# Designing an antibody against a Capnocytophaga plasmid stabilisation system protein

The target is a plasmid stabilisation system protein from Capnocytophaga.

Target sequence: MKVKWTQEAERNYNDTLDYWDERNGSFSYSDKITKALIDLEKEISIDPYALSYYNKDLNIYRRTILKGKFLVYYKVDKEKNIIEIRHFRSSKQKPLF

Starting antibody Fv, with each chain numbered sequentially: VH: QVQLVQSGAEVKKPGSSVKVSCKASGGTFSDLNASWVRQAPGQGLEYLGWIDADQGKIKYNEKFKGRVTITADKSTSTAYMELSSLRSEDTAVYYCARKGDPDNYNTASQYYWGQGTMVTVSS VL: DVVMTQSPLSLPVTLGQPASISCRSSQSVLYSKDRNFLYWFQQRPGQSPRRLIYKASNRVSGVPDRFSGSGSGTDFTLKISRVEAEDVGVYYCMQALSIPRTFGQGTKLEIK

Backbone model:
């Protein structure tokens, strides 16, 4: 399945990278985040349901990366063969669920 | 909502020092990365240095090595920049700036600047 | 230090017309394939600067969509598709790949 990002999700991701790059004065942690996210995109493109938590009320799936430090929320459109990443959050933020 | 409030304008003599404060309100300072930037009258922006109050890390622009000291006081949520051995070319507006704290608010995309502190160095 | 060179330094524009500001760095500000540590700031008259664009092309929340950034490596552009009266001010690019962070000279945007 094809993976797309909403503008809000892309902003969340880029803000997160910018935050850690500035805070650490190095790119090593933002590189870890990016690699983990690329790996997650590949996994969900093959099987969007495995290892996910689903919320029926929001009709949204959640996965985590980096041992639960970040949350990735996505919708699955089977008819269009699209996975849309809707939110990217730190686990310290209030979750959608 | 995070707001950065800086100390008031100062007039200084050459050779003296100035210490500018920057207090965050609407959140804790323990999560604050604070940058210091200055702008001489009619001129562009110049970076002085940066502090991570949580990690205890400080980075300076080497142009100001030995003259600039950046500190923070977590108990008052206040960052400080001190510039010593003042010269007339240090006359500028001094700004503090901070990226929003992603953990406590929907502020992750925000970037806050203080109102600026005019420092005038004249005899 | 990385030198950031903006052009033009003065940019008079008729209301409703497009504007384009160039920024060139003396060294690449590209960290990896797609992470350009290039930022754009706006300073309206009598105000503190505000961030418009981060990482070359990402618009800060609340910045109007008539602002866009582009470029990679050493050459970057800020575009305003239709200039409005509120856009008057000085625009700065900044690199954040190398210490110290350095700003361009600024581009003063004025309405003709």
């Amino acid at each position: 399945m094809k993976v797309k990002w909403t503008q809000e999700a892309e902003r969340n991701y880029n803000d997160t990278l910018d935050y850690w790059d500035e805070r650490n004065g190095s790119f090593s942690y933002s590189d870890k985040i990016t690699k983990a996210l690329i790996d997650l995109e590949k996994e969900i493109s093959i099987d969007p349901y495995a290892l996910s938590y689903y919320n029926k009320d929001l009709n949204i799936y959640r996965r985590t990366i980096l041992k639960g430090k970040f949350l990735v929320y996505y919708k699955v459109d089977k008819e269009k063969n699209i996975i849309e990443i809707r939110h990217f959050r730190s686990s310290k933020q209030k979750p959608l669920f | 909502q995070v707001q950065l409030v800086q100390s008031g304008a100062e007039v200084k003599k050459p050779g003296s020092s100035v210490k500018v404060s920057c207090k965050a309100s609407g959140g804790t300072f323990s999560d604050l990365n604070a940058s210091w930037v200055r702008q001489a009258p009619g001129q562009g922006l110049e970076y002085l240095g940066w502090i991570d109050a949580d990690q205890g890390k400080i980075k300076y622009n080497e142009k100001f090595k030995g003259r600039v000291t950046i500190t923070a006081d977590k108990s008052t949520s206040t960052a400080y920049m001190e510039l010593s051995s003042l010269r007339s070319e240090d006359t500028a507006v001094y700004y503090c700036a901070r990226k929003g704290d992603p953990d406590n608010y929907n502020t992750a995309s925000q970037y806050y600047w203080g109102q600026g502190t005019m420092v005038t160095v004249s005899s | 230090d990385v030198v950031m060179t903006q052009s033009p330094l003065s940019l008079p524009v008729t209301l409703g017309q497009p504007a384009s500001i160039s920024c060139r760095s003396s060294q690449s500000v590209l960290y990896s394939k797609d992470r350009n540590f290039l930022y754009w700031f706006q300073q309206r008259p009598g105000q503190s600067p505000r961030r418009l664009i981060y990482k070359a092309s990402n618009r800060v929340s609340g910045v109007p969509d008539r602002f866009s950034g582009s470029g990679s490596g050493t050459d970057f552009t800020l575009k305003i598709s239709r200039v409005e009266a509120e856009d008057v001010g000085v625009y700065y690019c900044m690199q954040a790949l190398s210490i110290p962070r350095t700003f361009g000279q600024g581009t003063k945007l004025e309405i003709k």

Every structure and effect on binding described here is computed, not measured.

## The light-chain loops and CDR-H3

Q: Trial 1 makes light Y39→L in CDR-L1. What comes of trading an aromatic ring for a branched hydrocarbon?

A: The substitution is disfavored by the calculation, so the starting design remains the current lead. Neither version can be placed reliably on the target, which leaves no contacts to explain the difference.

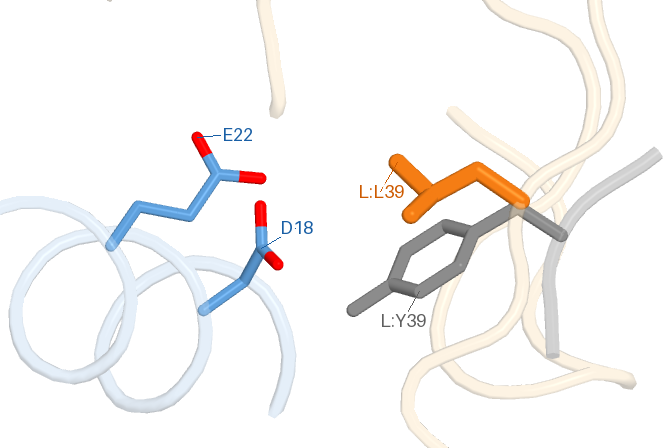
Light Y39→L, with the old side chain in gray, the new one in orange, and target D18 and E22 in blue. Throughout, dashed lines are the polar contacts of just the one model drawn; the description keeps to bonds found in a majority of the models.

Q: Trial 2 combines heavy Y111→K / light R35→Y / light R59→S, in CDR-H3, CDR-L1 and CDR-L2. How does this redistribution of positive charge fare?

A: The modelled interaction gets weaker, and the substitutions are dropped. The pose is still uncertain, so no structural cause can be assigned.

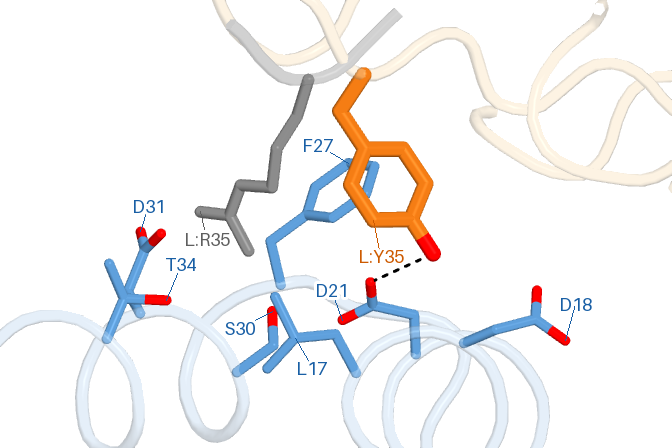
Light R35→Y, with target residues including L17, D21, S30 and D31.

Q: Trial 3 makes heavy D103→Y / light F37→K / light L97→Y, in CDR-H3, CDR-L1 and CDR-L3. What follows?

A: The calculation favors this set, which becomes the current lead. A well-defined pose appears. Light K37 forms salt bridges with target D18 and D21 and lies against target F27, as does light Y97. Heavy Y103 rests on target S90 and Q93. Lysine plausibly suits its site because it offers a charged tip to the acids and a hydrocarbon stem to the ring, although this trial cannot apportion credit.

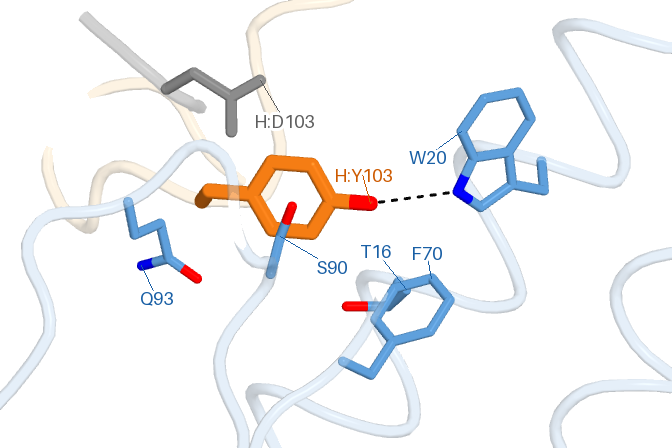
Heavy D103→Y near target W20, S90 and Q93, with the old binder laid onto the new pose.

## CDR-H1 and the loops facing the target's acidic helix

Q: Trial 4 changes CDR-H1 with heavy S30→M / heavy N33→T. Does the prediction move?

A: The modelled interaction stays about the same, and the current lead is kept. Neither serine nor methionine at heavy 30 holds a steady contact, while heavy 33 merely trades a glancing touch on target Y19 for one on target R23.

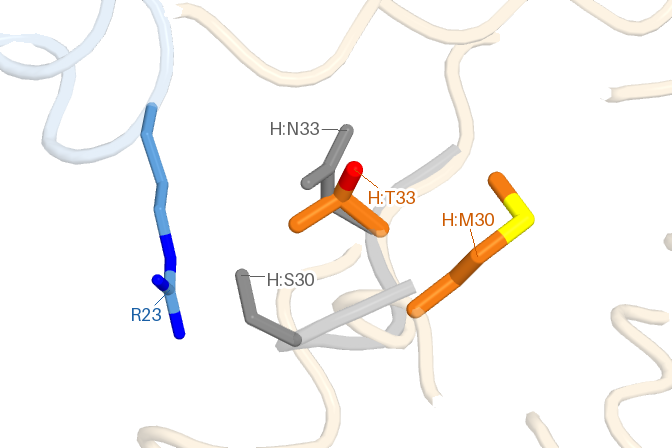
Heavy S30→M / heavy N33→T near target R23, with the old binder laid onto the new pose.

Q: Trial 5 makes heavy Y103→G / light K37→Y. What happens when one loop gives up a tyrosine and another receives one?

A: The pair is disfavored by the calculation. Glycine only grazes target K92 and Q93, losing the ring's packing. Light Y37 still lies against target D21 and F27, but a hydrogen bond to target D21 replaces lysine's salt bridges. Either loss could be responsible, and contacts also rearrange elsewhere in the light chain.

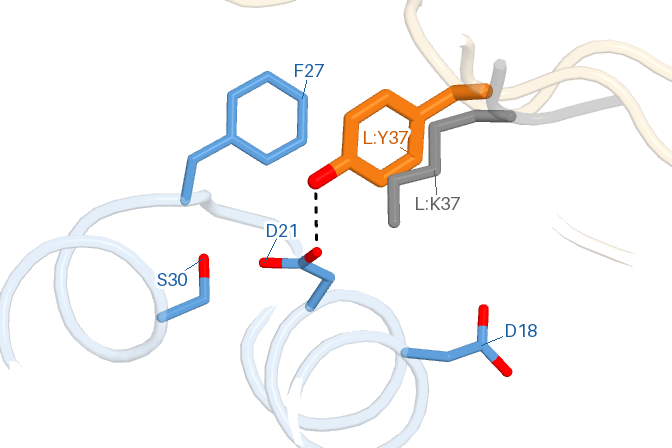
Light K37→Y beside target D18, D21, F27 and S30.

Q: Trial 6 makes two conservative substitutions in CDR-L1, light Y31→F / light R35→K. How are they received?

A: The modelled interaction gets much weaker, and the pose becomes unreliable. In the current lead, light Y31 packs against target F27 and hydrogen-bonds to target D31. Light R35 forms salt bridges with target D21 and D31, hydrogen-bonds to target S30 and leans on target L17. Phenylalanine lacks the hydroxyl and lysine lacks arginine's broad, forked tip, so together they probably undo this network.

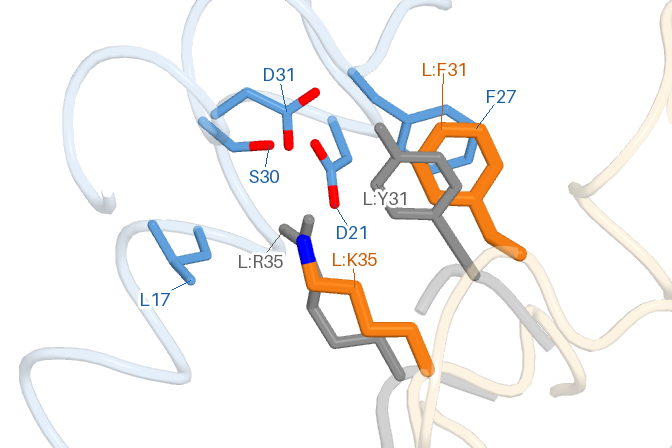
Light Y31→F / light R35→K near target D21, F27, S30 and D31, with the variant laid onto the earlier design's pose.

Q: Trial 7 pairs heavy D31→K / light K37→F, in CDR-H1 and CDR-L1. What do these changes in charge do?

A: They are strongly disfavored by the calculation, and no dependable pose remains. Heavy D31 in the current lead forms a salt bridge with target R23 and a hydrogen bond with target Y19, so lysine there would face a like charge. Phenylalanine at light 37 cannot pair with target D18 or D21. Both changes may contribute.

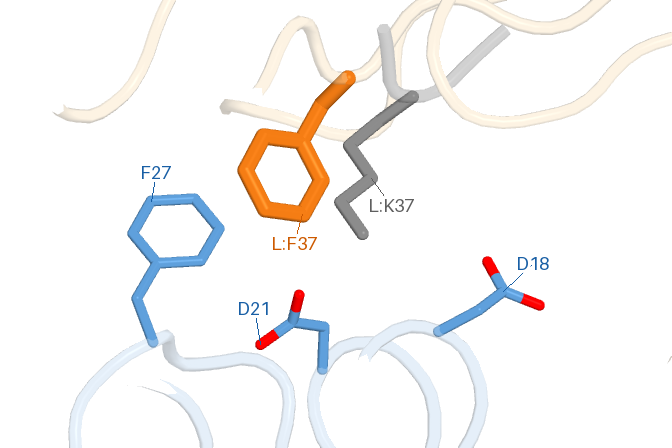
Light K37→F beside target D18, D21 and F27.

Q: Trial 8 makes light R35→K / light Y97→F. How does lysine fare with a different partner?

A: The result is a weaker modelled interaction, with no settled pose. Light Y97 only packs against target F27, which phenylalanine should also manage. Suspicion therefore falls on losing arginine's reach across target D21, S30 and D31, though that substitution is not tested alone.

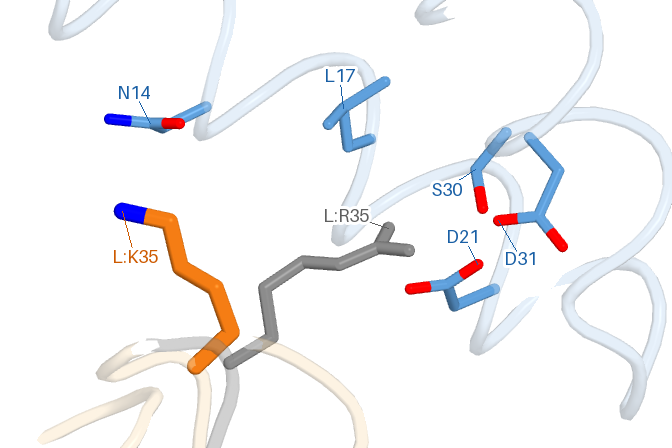
Light R35→K near target L17, D21, S30 and D31, with the variant laid onto the earlier design's pose.

Q: Trial 9 alters the third loop of each chain with heavy Y105→L / light Y97→P. What is the effect?

A: The calculation disfavors the variant and cannot place it with confidence. In the current lead, heavy Y105 lies against target R11 and light Y97 against target F27. Leucine lacks a flat face to lay along an arginine, and proline may distort CDR-L3, but both explanations are conjecture.

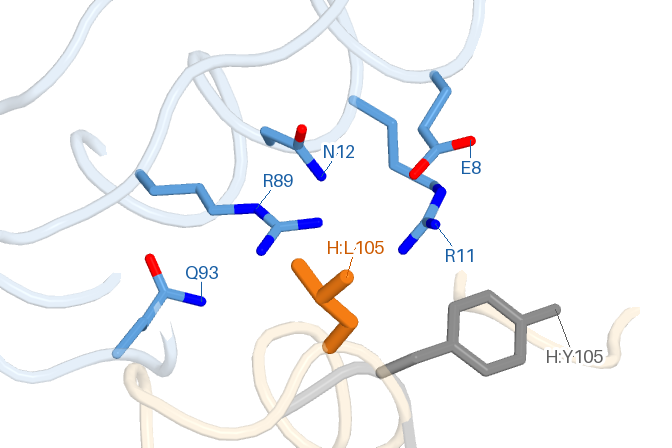
Heavy Y105→L among target E8, R11, N12, R89 and Q93.

Q: Trial 10 changes the first loop of each chain with heavy S30→D / light R35→H / light Y39→F. Which way does it go?

A: The modelled interaction weakens, and the pose is again uncertain. Heavy S30 has no steady contact to lose. Histidine, shorter than arginine and mostly neutral, is unlikely to span target D21 and D31, while phenylalanine removes the hydroxyl that light Y39 offers to target D18.

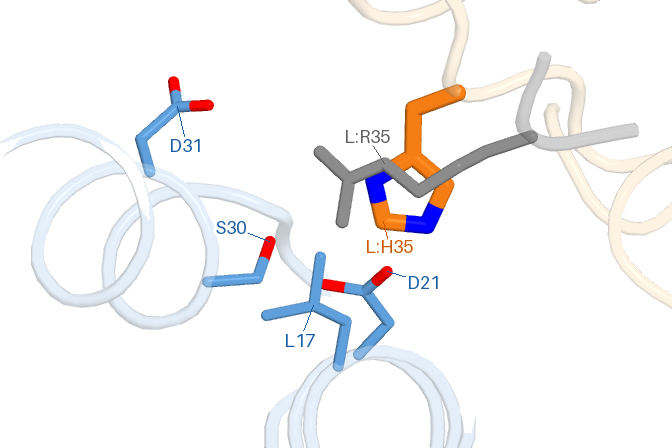
Light R35→H beside target L17, D21, S30 and D31.

Q: Trial 11 makes light K37→R / light Y39→F, preserving a positive charge and a ring. What results?

A: This pair is disfavored by the calculation. Light R37 keeps the salt bridge to target D21 and the packing against target F27, but not the bridge to target D18. Light F39 loses tyrosine's hydrogen bond to that same aspartate and most of its packing. A looser hold on target D18 seems to outweigh new contacts from heavy Y111 and light Y54.

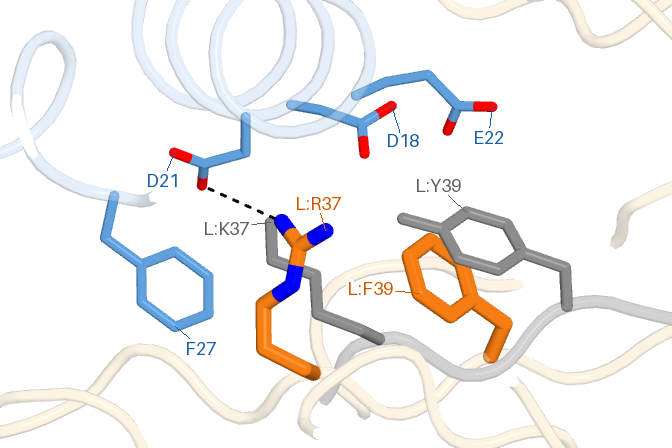
Light K37→R / light Y39→F beside target D18, D21, E22 and F27.

## CDR-H2, CDR-H3 and their light-chain neighbours

Q: Trial 12 makes heavy D52→N / heavy P102→Y, in CDR-H2 and CDR-H3. What comes of removing a charge and adding an aromatic ring?

A: The modelled interaction gets stronger, and both substitutions enter the current lead. Heavy N52 exchanges aspartate's salt bridge with target R23 for a hydrogen bond to its backbone. Where proline met only target Y19, heavy Y102 fits against target T16, Y19 and S90, hydrogen-bonds to target T16, and uses its backbone to bond with target Q93. This broader fit may drive the gain, but the substitutions are not separated.

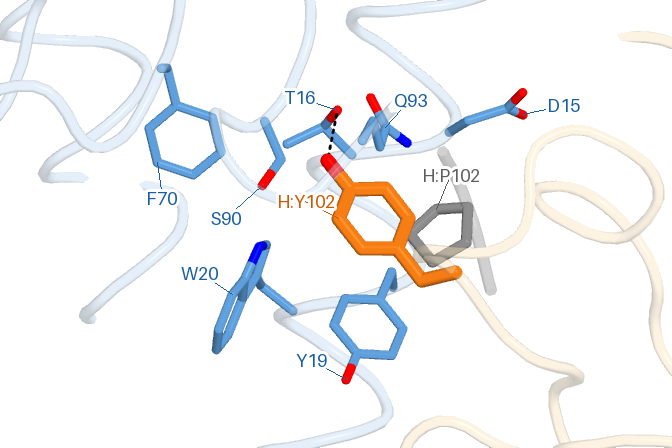
Heavy P102→Y with target residues including T16, Y19, W20, S90 and Q93.

Q: Trial 13 puts leucine into CDR-H2 and CDR-L3 with heavy Q55→L / light Y97→L. How does the design respond?

A: The pair is favored by the calculation and carried forward. Heavy L55 extends glutamine's packing from target R23 to target N24 as well. Light Y97 by now only brushes target F27, whereas leucine, the starting residue, sits against it. Closer packing at either site could explain the result.

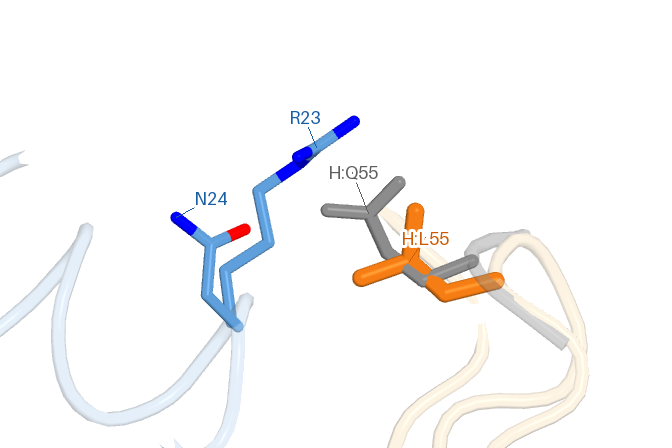
Heavy Q55→L beside target R23 and N24.

Q: Trial 14 makes heavy T107→G / heavy A108→R / light Y31→R, in CDR-H3 and CDR-L1. What does the added positive charge bring?

A: The modelled interaction gets weaker. Heavy G107 makes only faint contacts where threonine had no steady ones. Heavy R108 turns alanine's light touch on target D15 into a salt bridge, but crowds the positive target R11. Light R31 stays against target F27 and swaps tyrosine's hydrogen bond to target D31 for a salt bridge. Repulsion, along with lost heavy-chain hydrogen bonds to target T16 and Y19, may outweigh the new charge pairs.

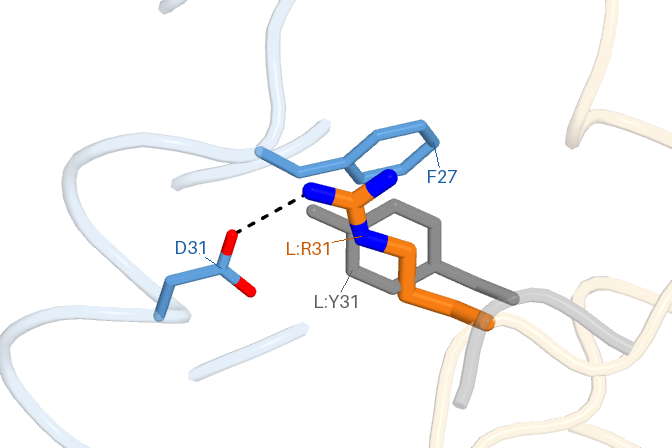
Light Y31→R beside target F27 and D31.

Q: Trial 15 makes heavy S109→N alone, in CDR-H3. Does a slightly longer polar side chain matter?

A: The calculation favors it, and it joins the current lead. Serine scarcely reaches target D15, while asparagine packs against it and forms a hydrogen bond. The rest of the loop appears to settle too, as heavy Y102 gains contact with target W20, and heavy Y105 with target Q93 and K94.

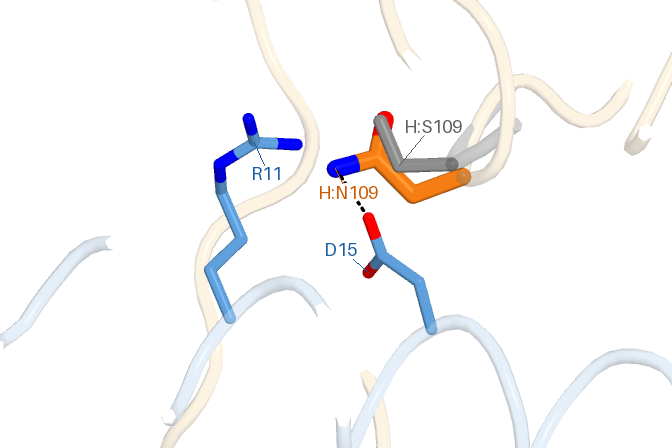
Heavy S109→N beside target R11 and D15.

Q: Trial 16 replaces two asparagines with heavy N52→H / heavy N109→R. How do these larger residues fare?

A: The modelled interaction becomes far weaker. Heavy H52 touches target R23 but loses the hydrogen bond to its backbone, and heavy W50 and L55 no longer pack against target N24. Heavy R109 replaces asparagine's hydrogen bond with salt bridges to target E8 and D15, yet lies close to target R11. That repulsion, the disturbed CDR-H2 or both may be to blame.

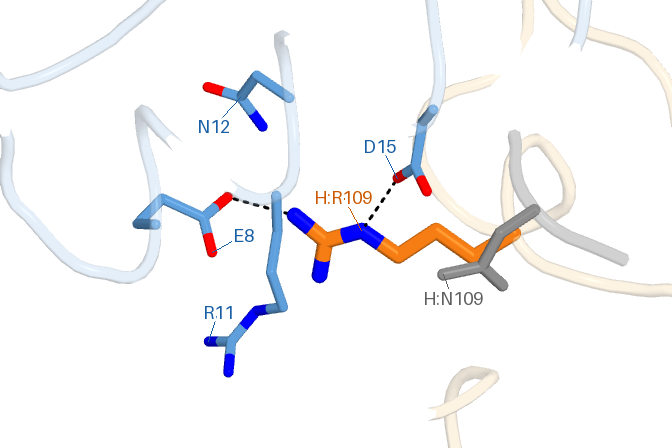
Heavy N109→R among target E8, R11, N12 and D15.

Q: Trial 17 makes heavy Y103→D, restoring the starting residue in CDR-H3. What does this do on its own?

A: It is strongly disfavored by the calculation. Tyrosine now packs against target K92, whereas aspartate hardly touches that lysine and forms no salt bridge despite its opposite charge. Heavy-chain contacts with target Y19 and R23 are also lost. This single substitution isolates the value of heavy Y103, probably its bulk, which also fits the glycine result in trial 5.

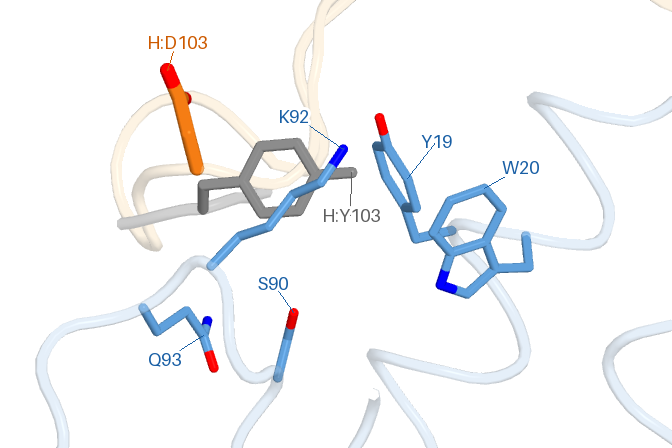
Heavy Y103→D near target Y19, W20, S90, K92 and Q93.

## The whole interface

The best design comes from trial 15, with a confident predicted pose and a far stronger modelled interaction than the start. It carries heavy D52→N / heavy Q55→L / heavy P102→Y / heavy D103→Y / heavy S109→N / light F37→K.

Final sequence: VH: QVQLVQSGAEVKKPGSSVKVSCKASGGTFSDLNASWVRQAPGQGLEYLGWINADLGKIKYNEKFKGRVTITADKSTSTAYMELSSLRSEDTAVYYCARKGDYYNYNTANQYYWGQGTMVTVSS VL: DVVMTQSPLSLPVTLGQPASISCRSSQSVLYSKDRNKLYWFQQRPGQSPRRLIYKASNRVSGVPDRFSGSGSGTDFTLKISRVEAEDVGVYYCMQALSIPRTFGQGTKLEIK

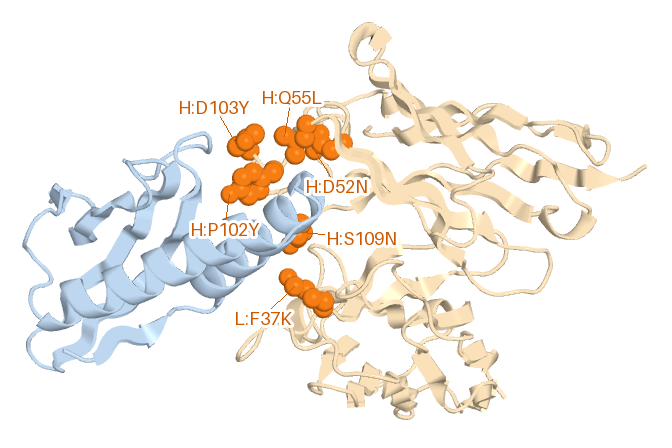
The final complex, with the target in pale blue, the binder in pale orange and the side chains that differ from the start as orange spheres.

Against target D18, D21 and D31, the predictions favor a CDR-L1 with particular charges and hydroxyls: arginine at light 35, lysine at light 37 and tyrosines at light 31 and 39. Light R51 and R101 add salt bridges to target D18 and E22, while leucine at light 97 suffices to cover target F27.

In CDR-H3, they favor tyrosines at heavy 102, 103 and 105, packed against target T16, Y19, W20 and the stretch from target R89 to K94, with a neutral asparagine at heavy 109 for target D15. Around target R23 and N24, the preferred combination is an acid at heavy 31, asparagine at heavy 52 and leucine at heavy 55. The evidence is most direct for heavy Y103 and N109, each tested alone.

The predictions argue against designs that put arginine at heavy 108 or 109 beside target R11, put lysine opposite target R23, or remove the ring at heavy 103. They also caution against seemingly conservative substitutions in CDR-L1, where side-chain shape and hydroxyl groups appear to matter along with charge.